User: The target is a bacterial short-chain dehydrogenase.
Target sequence: MRKTVVITGGNSGIGLAIAHELAQRGATVCLACRDQRKAAAARSEILQRTPGASVELYELDLASFDAIHRFVQTFSSRHDKLHALINNAGAVPTRQQFTAEGFELQFGGNYLGPFLLTHRLMPLLQAVADEGGVGQGDARIVNLSSIAHTIGRIDLDTAKGRKPYRVLPAYAQSKLGNLLFSNALARKLPAGVSSQAMHPGGVASPLYRDIPGWQYAVMKPFLIGPERAGQLAAELALDAARRGETGGYFSIQHPRIVSRAARDELLQDTLYAQSCVWAGVTPLGGSVRAQMAA
Starting minibinder: MVTEEKYYDFYENLDPSEDDILDYSEDYLDLLLFGDIEFDEDGEVTYQELFSQASDKLEERLDNGEIDEDEFEEIELAVYIFIVKLMEY

Folding the sequences together gives this model.
């Protein structure tokens, strides 16, 4: 039985490297991307390298709640179960942009979009978690963060606009958000669903001096080791050795550095609760069960 | 967290010429990151606080016209790369 994996932003870079590794492991690889032409090209490349691979294409724009809902409806019409979700997609605009809902685009698209997507896919992850009995299965969420999270801070007043907009601080906030989310999930997910985070790693070569400076910094880890990052993400998503592990942070680089802010459970819960309000989702965890019991 | 001792040991052993962005910004890195970092009561600073202190100094220079937006972004990137290398030290 093929496992079904959704990867956001799987048409290029690290996302495409991940998709190759998932295909080689025999998964049905569901590429959820904005650009359908690039997604089709990525599918062709995967099939050429891995004949017989199962690759599906879906339209997804993480900067639009409506687009996220449409993707979930389409995906749920074709699949009853989701074995793994890989939250990989991100954008680093040079100028301040906004999601359809008015969130600053790095925070809204890189963090809040995946937050909503994960919650809306929870029924399909839960279906896998309950295979063979309640909580006996193995559904997985893999969240890509960055070493940049270490210089990030959460400032909720910037969620709907920054003044001034600085690319790197906005990026760092979104990547800290991804890691805070992964850690909050690890504490709140039902049995049989796990959440892991990773940094794709690597040290860029100085040969890239023709790339604009901020693009170079953000791309630097990806340019050194996309294959290794792809292997790590696929391992976290599919490999039996990782079954039951949750709340981890993985890196190709050594040491595995997690900032003080990322470990702060009050900050995790504060951001999580506010994000539930912004995204219009019911919080995961015991509060729902306590309400039902009462 | 980085102790003051480890910080200045790292600084002493850093070769900016190994990274184009660090090399281009070397004089500004010295101005922002050498001698003026505030450590806490235990002689430590977080990576976030280190970045924040450097960014605040850099923003002042942008505001007074000493550097432009492109220079600001390049130097801010150099500060980040410095901190990443410090994390790996």
């Amino acid at each position: 039985m093929r496992k079904t994996v959704v990867i956001t932003g799987g048409n290029s870079g690290i996302g495409l490297a991940i998709a190759h590794e998932l295909a080689q492991r025999g998964a049905t690889v569901c590429l959820a991307c904005r650009d359908q032409r690039k997604a089709a090209a990525a599918r062709s490349e995967i099939l050429q390298r891995t004949p017989g691979a199962s690759v599906e294409l879906y339209e997804l724009d993480l900067a639009s709640f409506d687009a996220i809902h449409r993707f979930v409806q389409t995906f749920s019409s074709r699949h009853d179960k989701l074995h793994a979700l890989i939250n990989n997609a991100g954008a680093v605009p040079t100028r301040q942009q906004f999601t359809a809902e008015g969130f600053e685009l790095q925070f809204g698209g890189n963090y809040l979009g995946p937050f909503l997507l994960t919650h809306r896919l929870m029924p399909l992850l839960q279906a896998v978690a309950d295979e063979g009995g309640v909580g006996q299965g193995d559904a997985r969420i893999v969240n890509l963060s960055s070493i940049a999270h270490t210089i990030g801070r959460i400032d909720l007043d910037t969620a709907k606009g920054r003044k001034p907009y600085r690319v790197l601080p906005a990026y760092a906030q979104s990547k800290l958000g991804n890691l805070l989310f992964s850690n909050a999930l690890a504490r709140k997910l039902p049995a049989g669903v796990s959440s892991q985070a990773m940094h794709p790693g690597g040290v860029a070569s100085p040969l890239y001096r023709d790339i604009p400076g901020w693009q170079y910094a953000v791309m630097k880890p990806f340019l050194i080791g996309p294959e290794r990052a792809g292997q790590l993400a696929a391992e976290l998503a599919l490999d039996a050795a990782r079954r039951g592990e949750t709340g981890g942070y993985f890196s190709i680089q050594h040491p595995r550095i997690v900032s003080r802010a990322a470990r702060d459970e009050l900050l995790q819960d504060t951001l999580y609760a506010q994000s539930c309000v912004w995204a219009g989702v019911t919080p995961l965890g015991g509060s729902v069960r306590a309400q039902m019991a009462a | 967290m980085v102790t003051e001792e480890k910080y200045y040991d790292f600084y002493e052993n850093l070769d900016p010429s190994e990274d184009d962005i660090l090399d281009y910004s070397e004089d500004y890195l010295d101005l922002l990151l050498f001698g003026d970092i505030e450590f806490d009561e235990d002689g430590e600073v977080t990576y976030q606080e280190l970045f924040s202190q450097a960014s605040d100094k850099l923003e002042e220079r942008l505001d007074n016209g000493e550097i432009d937006e492109d220079e600001f972004e390049e130097i801010e990137l150099a500060v980040y790369i410095f901190i990443v290398k410090l994390m790996e030290y």

Model: All structures and effects on binding discussed here are computed predictions, not measurements.

User: What does D19S+Y47R do to the binder?

Model: The predicted effect is strongly negative. Y47, in binder helix 3, rests against target I257, while loop residue D19 has no stable contact. The variant cannot be placed reliably on the target. A charged arginine may be a poor partner for isoleucine, though the two substitutions are not tested separately.

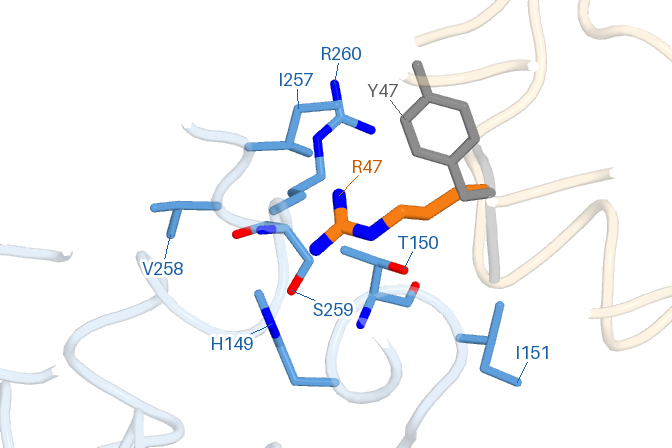
Y47R overlaid on the earlier pose near target T150, I151 and I257, with the old side chain gray, the new one orange and target residues blue. These views use one predicted model apiece and draw its polar contacts as dashes; a bond that most other predictions lack is treated as absent in the text.

User: What about E74L?

Model: It is predicted to be tolerated, with essentially no change. E74, in binder helix 4, has no lasting partner, whereas leucine reaches target W214 and Q215, and binder I21 now meets target M219. The added contacts bring no evident benefit, so the starting sequence remains the working design.

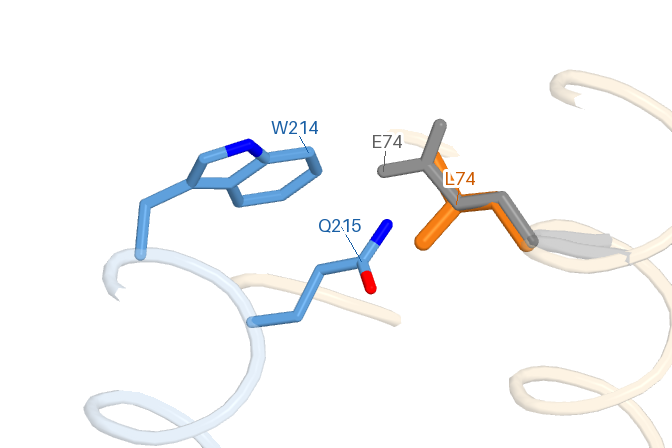
E74L beside target W214 and Q215.

User: And F51R+E88Q?

Model: The calculation disfavors it. F51, in binder helix 3, sits against target I151, L168 and P169, while binder E88 only grazes target Q253, H254 and P255. The variant's placement is uncertain. Putting a charge on that nonpolar patch is the likelier problem, but E88Q may contribute.

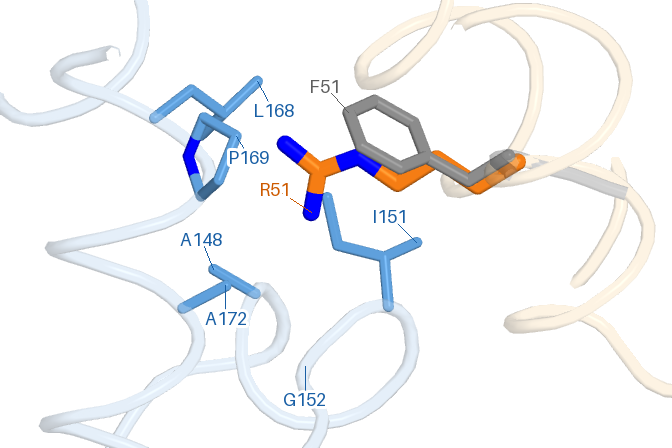
F51R near target I151, L168 and P169.

User: How does Q48D fare?

Model: Predicted affinity falls sharply. Q48, in binder helix 3, lies against target I151 and R153, and with aspartate no dependable binding mode emerges. Although an acid near arginine looks attractive, aspartate is shorter and may lose glutamine's packing while bringing a charge beside isoleucine.

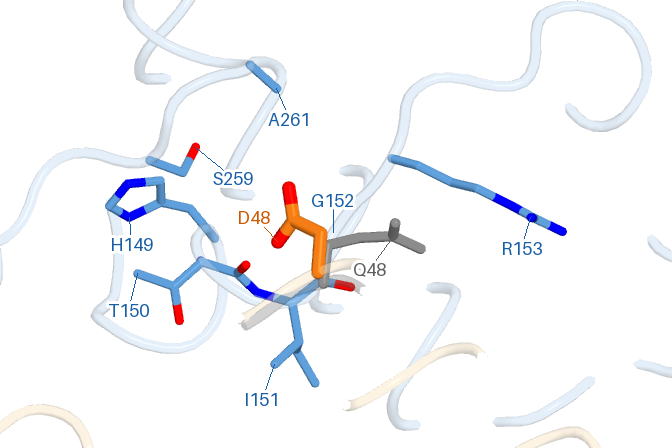
Q48D near target T150, I151 and R153.

User: What happens with F51Y+I83K?

Model: The pair is predicted to be very damaging. Binder F51 and I83 converge on target I151 from helices 3 and 4, and the variant has no convincing fit. Burying a hydroxyl or a charged amine without a polar partner is costly, so either substitution could be responsible.

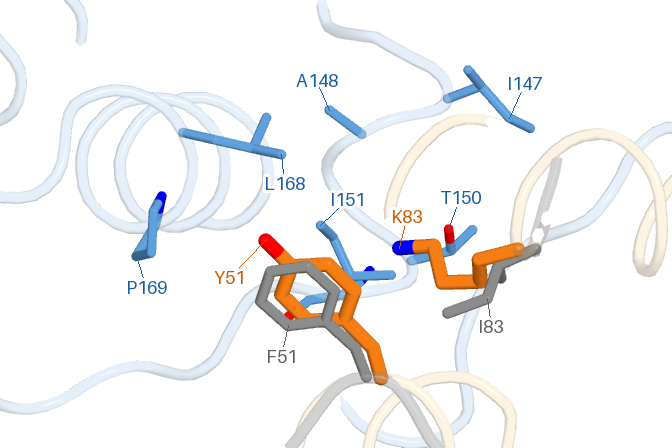
F51Y+I83K near target I147, I151 and L168.

User: What about M87Q?

Model: Predicted affinity rises. Methionine, in binder helix 4, touches target I147, T150 and I257. Glutamine keeps all three and adds a hydrogen bond to T150, while binder V84 gains contact with target I147. An amide of similar reach seems to suit this site, where a hydroxyl lies among nonpolar groups. M87Q enters the working design.

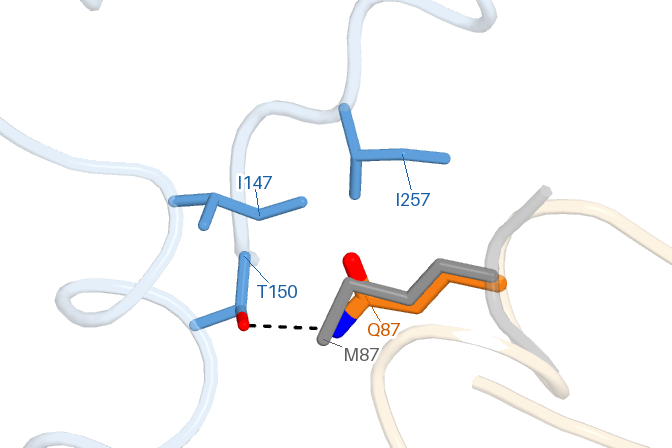
M87Q beside target I147, T150 and I257.

User: And Q48K+F51M?

Model: This variant is heavily disfavored by the calculation. In the working design, binder Q48 touches target I151 and R153, and its backbone hydrogen-bonds to that of target T150. No reliable complex is predicted after the change. Lysine may repel R153, and methionine may cover the nonpolar patch less well than the F51 ring.

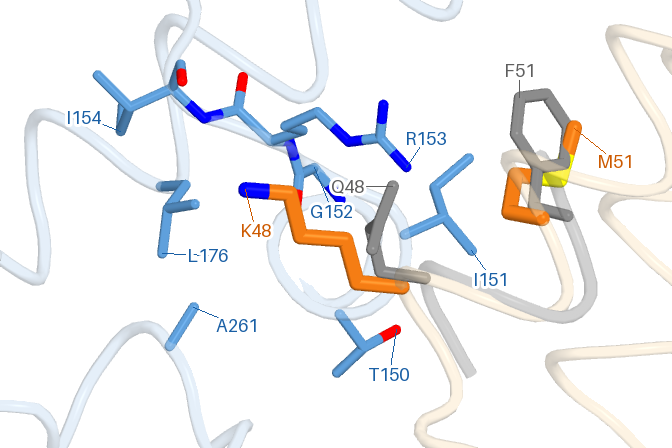
Q48K+F51M near target T150, I151 and R153.

User: What does Q87N+E88Q do?

Model: It has a large negative predicted effect, leaving the binder's position unresolved. Asparagine retains the amide of binder Q87 but is one carbon shorter, so it may not reach target T150. Binder E88 only brushes the target, though a role for E88Q cannot be excluded.

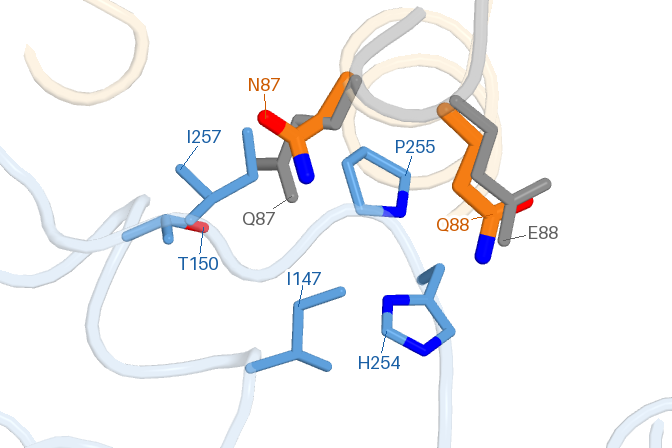
Q87N+E88Q near target T150, H254 and P255.

User: How about E44Q+V84A?

Model: Modelled affinity falls steeply. Binder E44 is a loop residue without a consistent partner, while V84 leans on target I147. The variant gives no trustworthy arrangement to inspect, but the smaller alanine plausibly leaves a gap against that isoleucine.

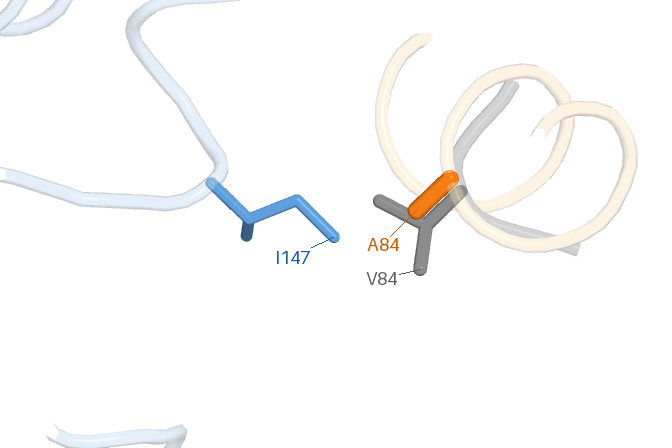
V84A near target I147.

User: And Y24K+L77M?

Model: The calculation favors this pair. Y24, in binder helix 2, touches target W214, a contact that lysine gives up. In helix 4, L77 meets target M219, whereas methionine lies against target L168 and V218. Its flexible chain may fit this nonpolar surface better, but neither substitution can be credited alone. Both join the working design.

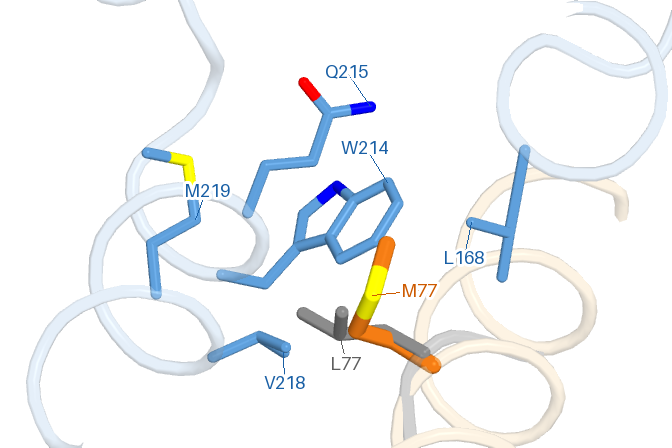
L77M among target L168, W214, V218 and M219.

User: What comes of F51G+Y80M?

Model: The predicted effect is severely negative. Y80, in binder helix 4, nestles against target A148, I151 and L168 and hydrogen-bonds to the A148 backbone, while binder F51 shares I151 and L168. The variant finds no well-defined docking position. Losing both rings probably hollows out the interface, and glycine may also weaken helix 3.

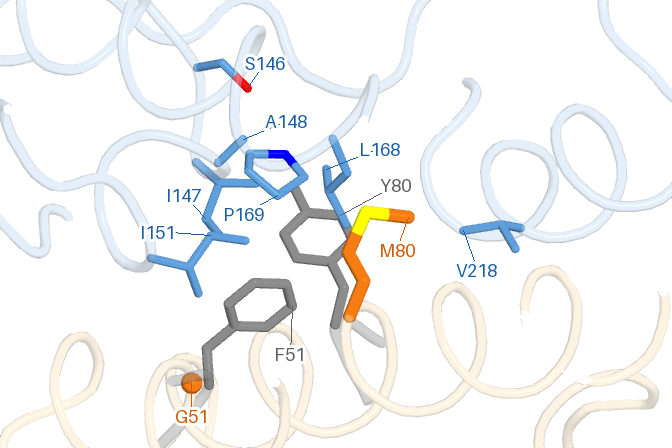
F51G+Y80M near target A148, I151, L168 and P169.

User: What about D9E+G35D?

Model: It is predicted to be advantageous. Binder position 9 is in helix 1 and position 35 in a loop, and neither holds a contact with the target before or after. The contacts therefore do not explain the gain. Both substitutions are carried into the working design.

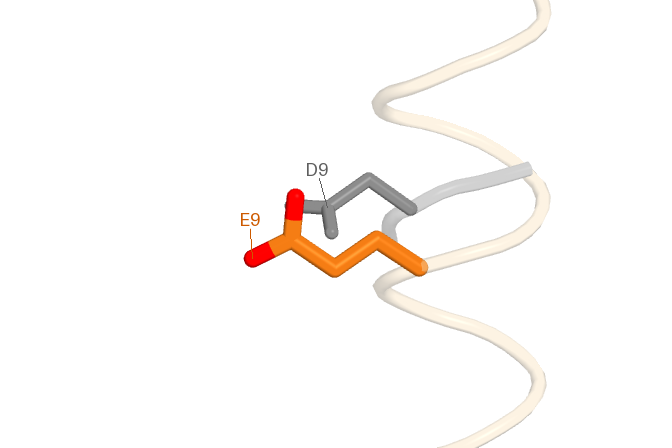
D9E, with no target residue close enough to draw.

User: How does D19M+Y47T compare?

Model: Predicted affinity falls. Binder Y47 spans target T150 and I257; threonine keeps T150 and hydrogen-bonds to its backbone, but loses I257. Binder Q48 gains hydrogen bonds to target T150 and S259, binder Q87 loses target I147, and position 19 stays unengaged. The new polar contacts may not repay the lost nonpolar packing.

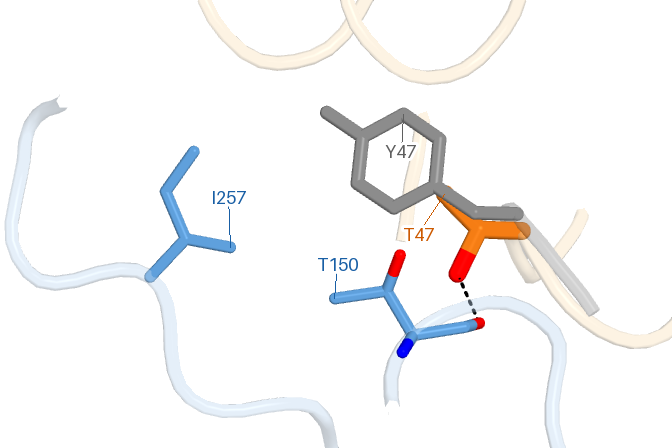
Y47T beside target T150 and I257.

User: And E59D+E76S?

Model: The calculation strongly disfavors it. E59, in binder helix 3, forms a salt bridge with target R166, and E76, in helix 4, lies along target L168 and P169. The variant's contacts cannot be assigned with confidence. Both replacements are shorter, so lost reach is a plausible cause, even though aspartate keeps the charge.

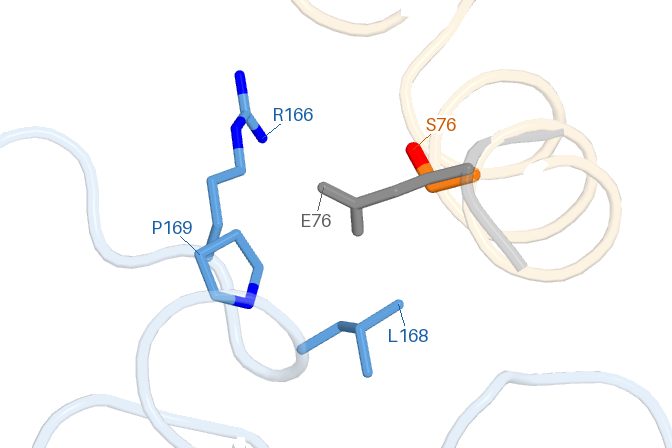
E76S near target R166, L168 and P169.

User: What does E59V+Q87T do?

Model: It is predicted to be highly damaging. Valine loses the salt bridge to target R166, and threonine keeps only target I257, giving up I147 and the hydrogen bond to T150. Elsewhere in the binder, E69 loses its salt bridge, Y80 its hydrogen bond and V84 its contact with I147. This suggests a wider loosening that either substitution could cause.

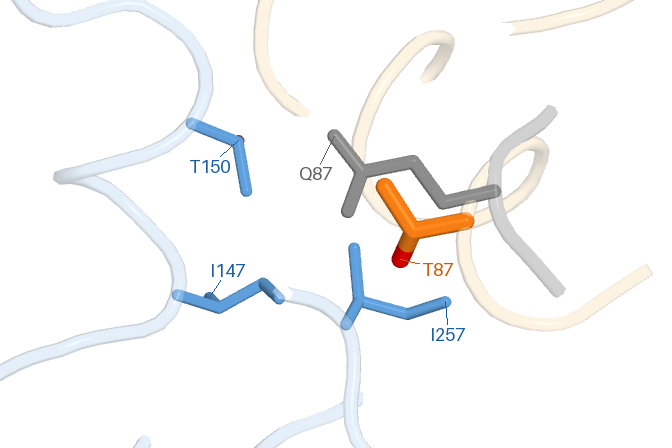
Q87T beside target I147, T150 and I257.

User: Which design comes out best overall?

Model: The working design carrying D9E+Y24K+G35D+L77M+M87Q, which has a confidently modelled interface and much higher predicted affinity than the start.
Its sequence: MVTEEKYYEFYENLDPSEDDILDKSEDYLDLLLFDDIEFDEDGEVTYQELFSQASDKLEERLDNGEIDEDEFEEIEMAVYIFIVKLQEY

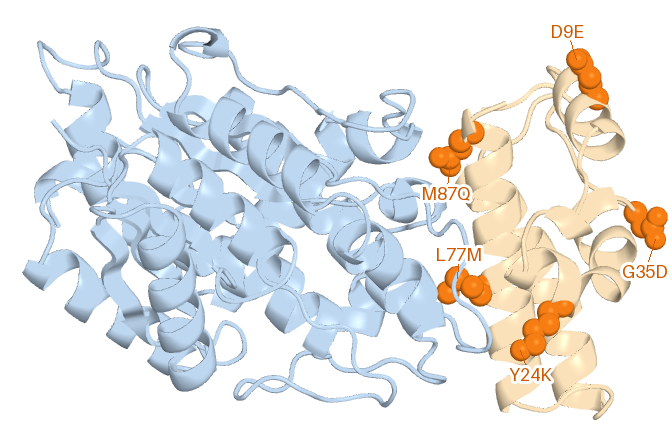
The whole final complex, with the target pale blue, the binder pale orange and side chains that differ from the start as orange spheres.

User: What does this target want from a binder?

Model: The predictions favor a largely nonpolar face on binder helices 3 and 4. Aromatic F51 and Y80, with aliphatic I83, cover the patch around target I151 and L168. Binder Y47 supplies bulk against target I257, V84 meets target I147 and V203, and flexible M77 ends up against target W214.

Around that core, they favor polar side chains with enough reach: binder Q87 hydrogen-bonding to target T150, Q48 beside target I151 and R153, E76 along target L168 and P169, and E59 and E69 pairing with target R166.

They disfavor variants that put charge at binder positions 47, 48, 51 or 83, remove the core rings, or shorten residues 59, 76, 84 or 87. Apart from Q48D, those warnings rest on paired substitutions, so each position's share is uncertain. Extra contacts alone, as with E74L, need not raise predicted affinity.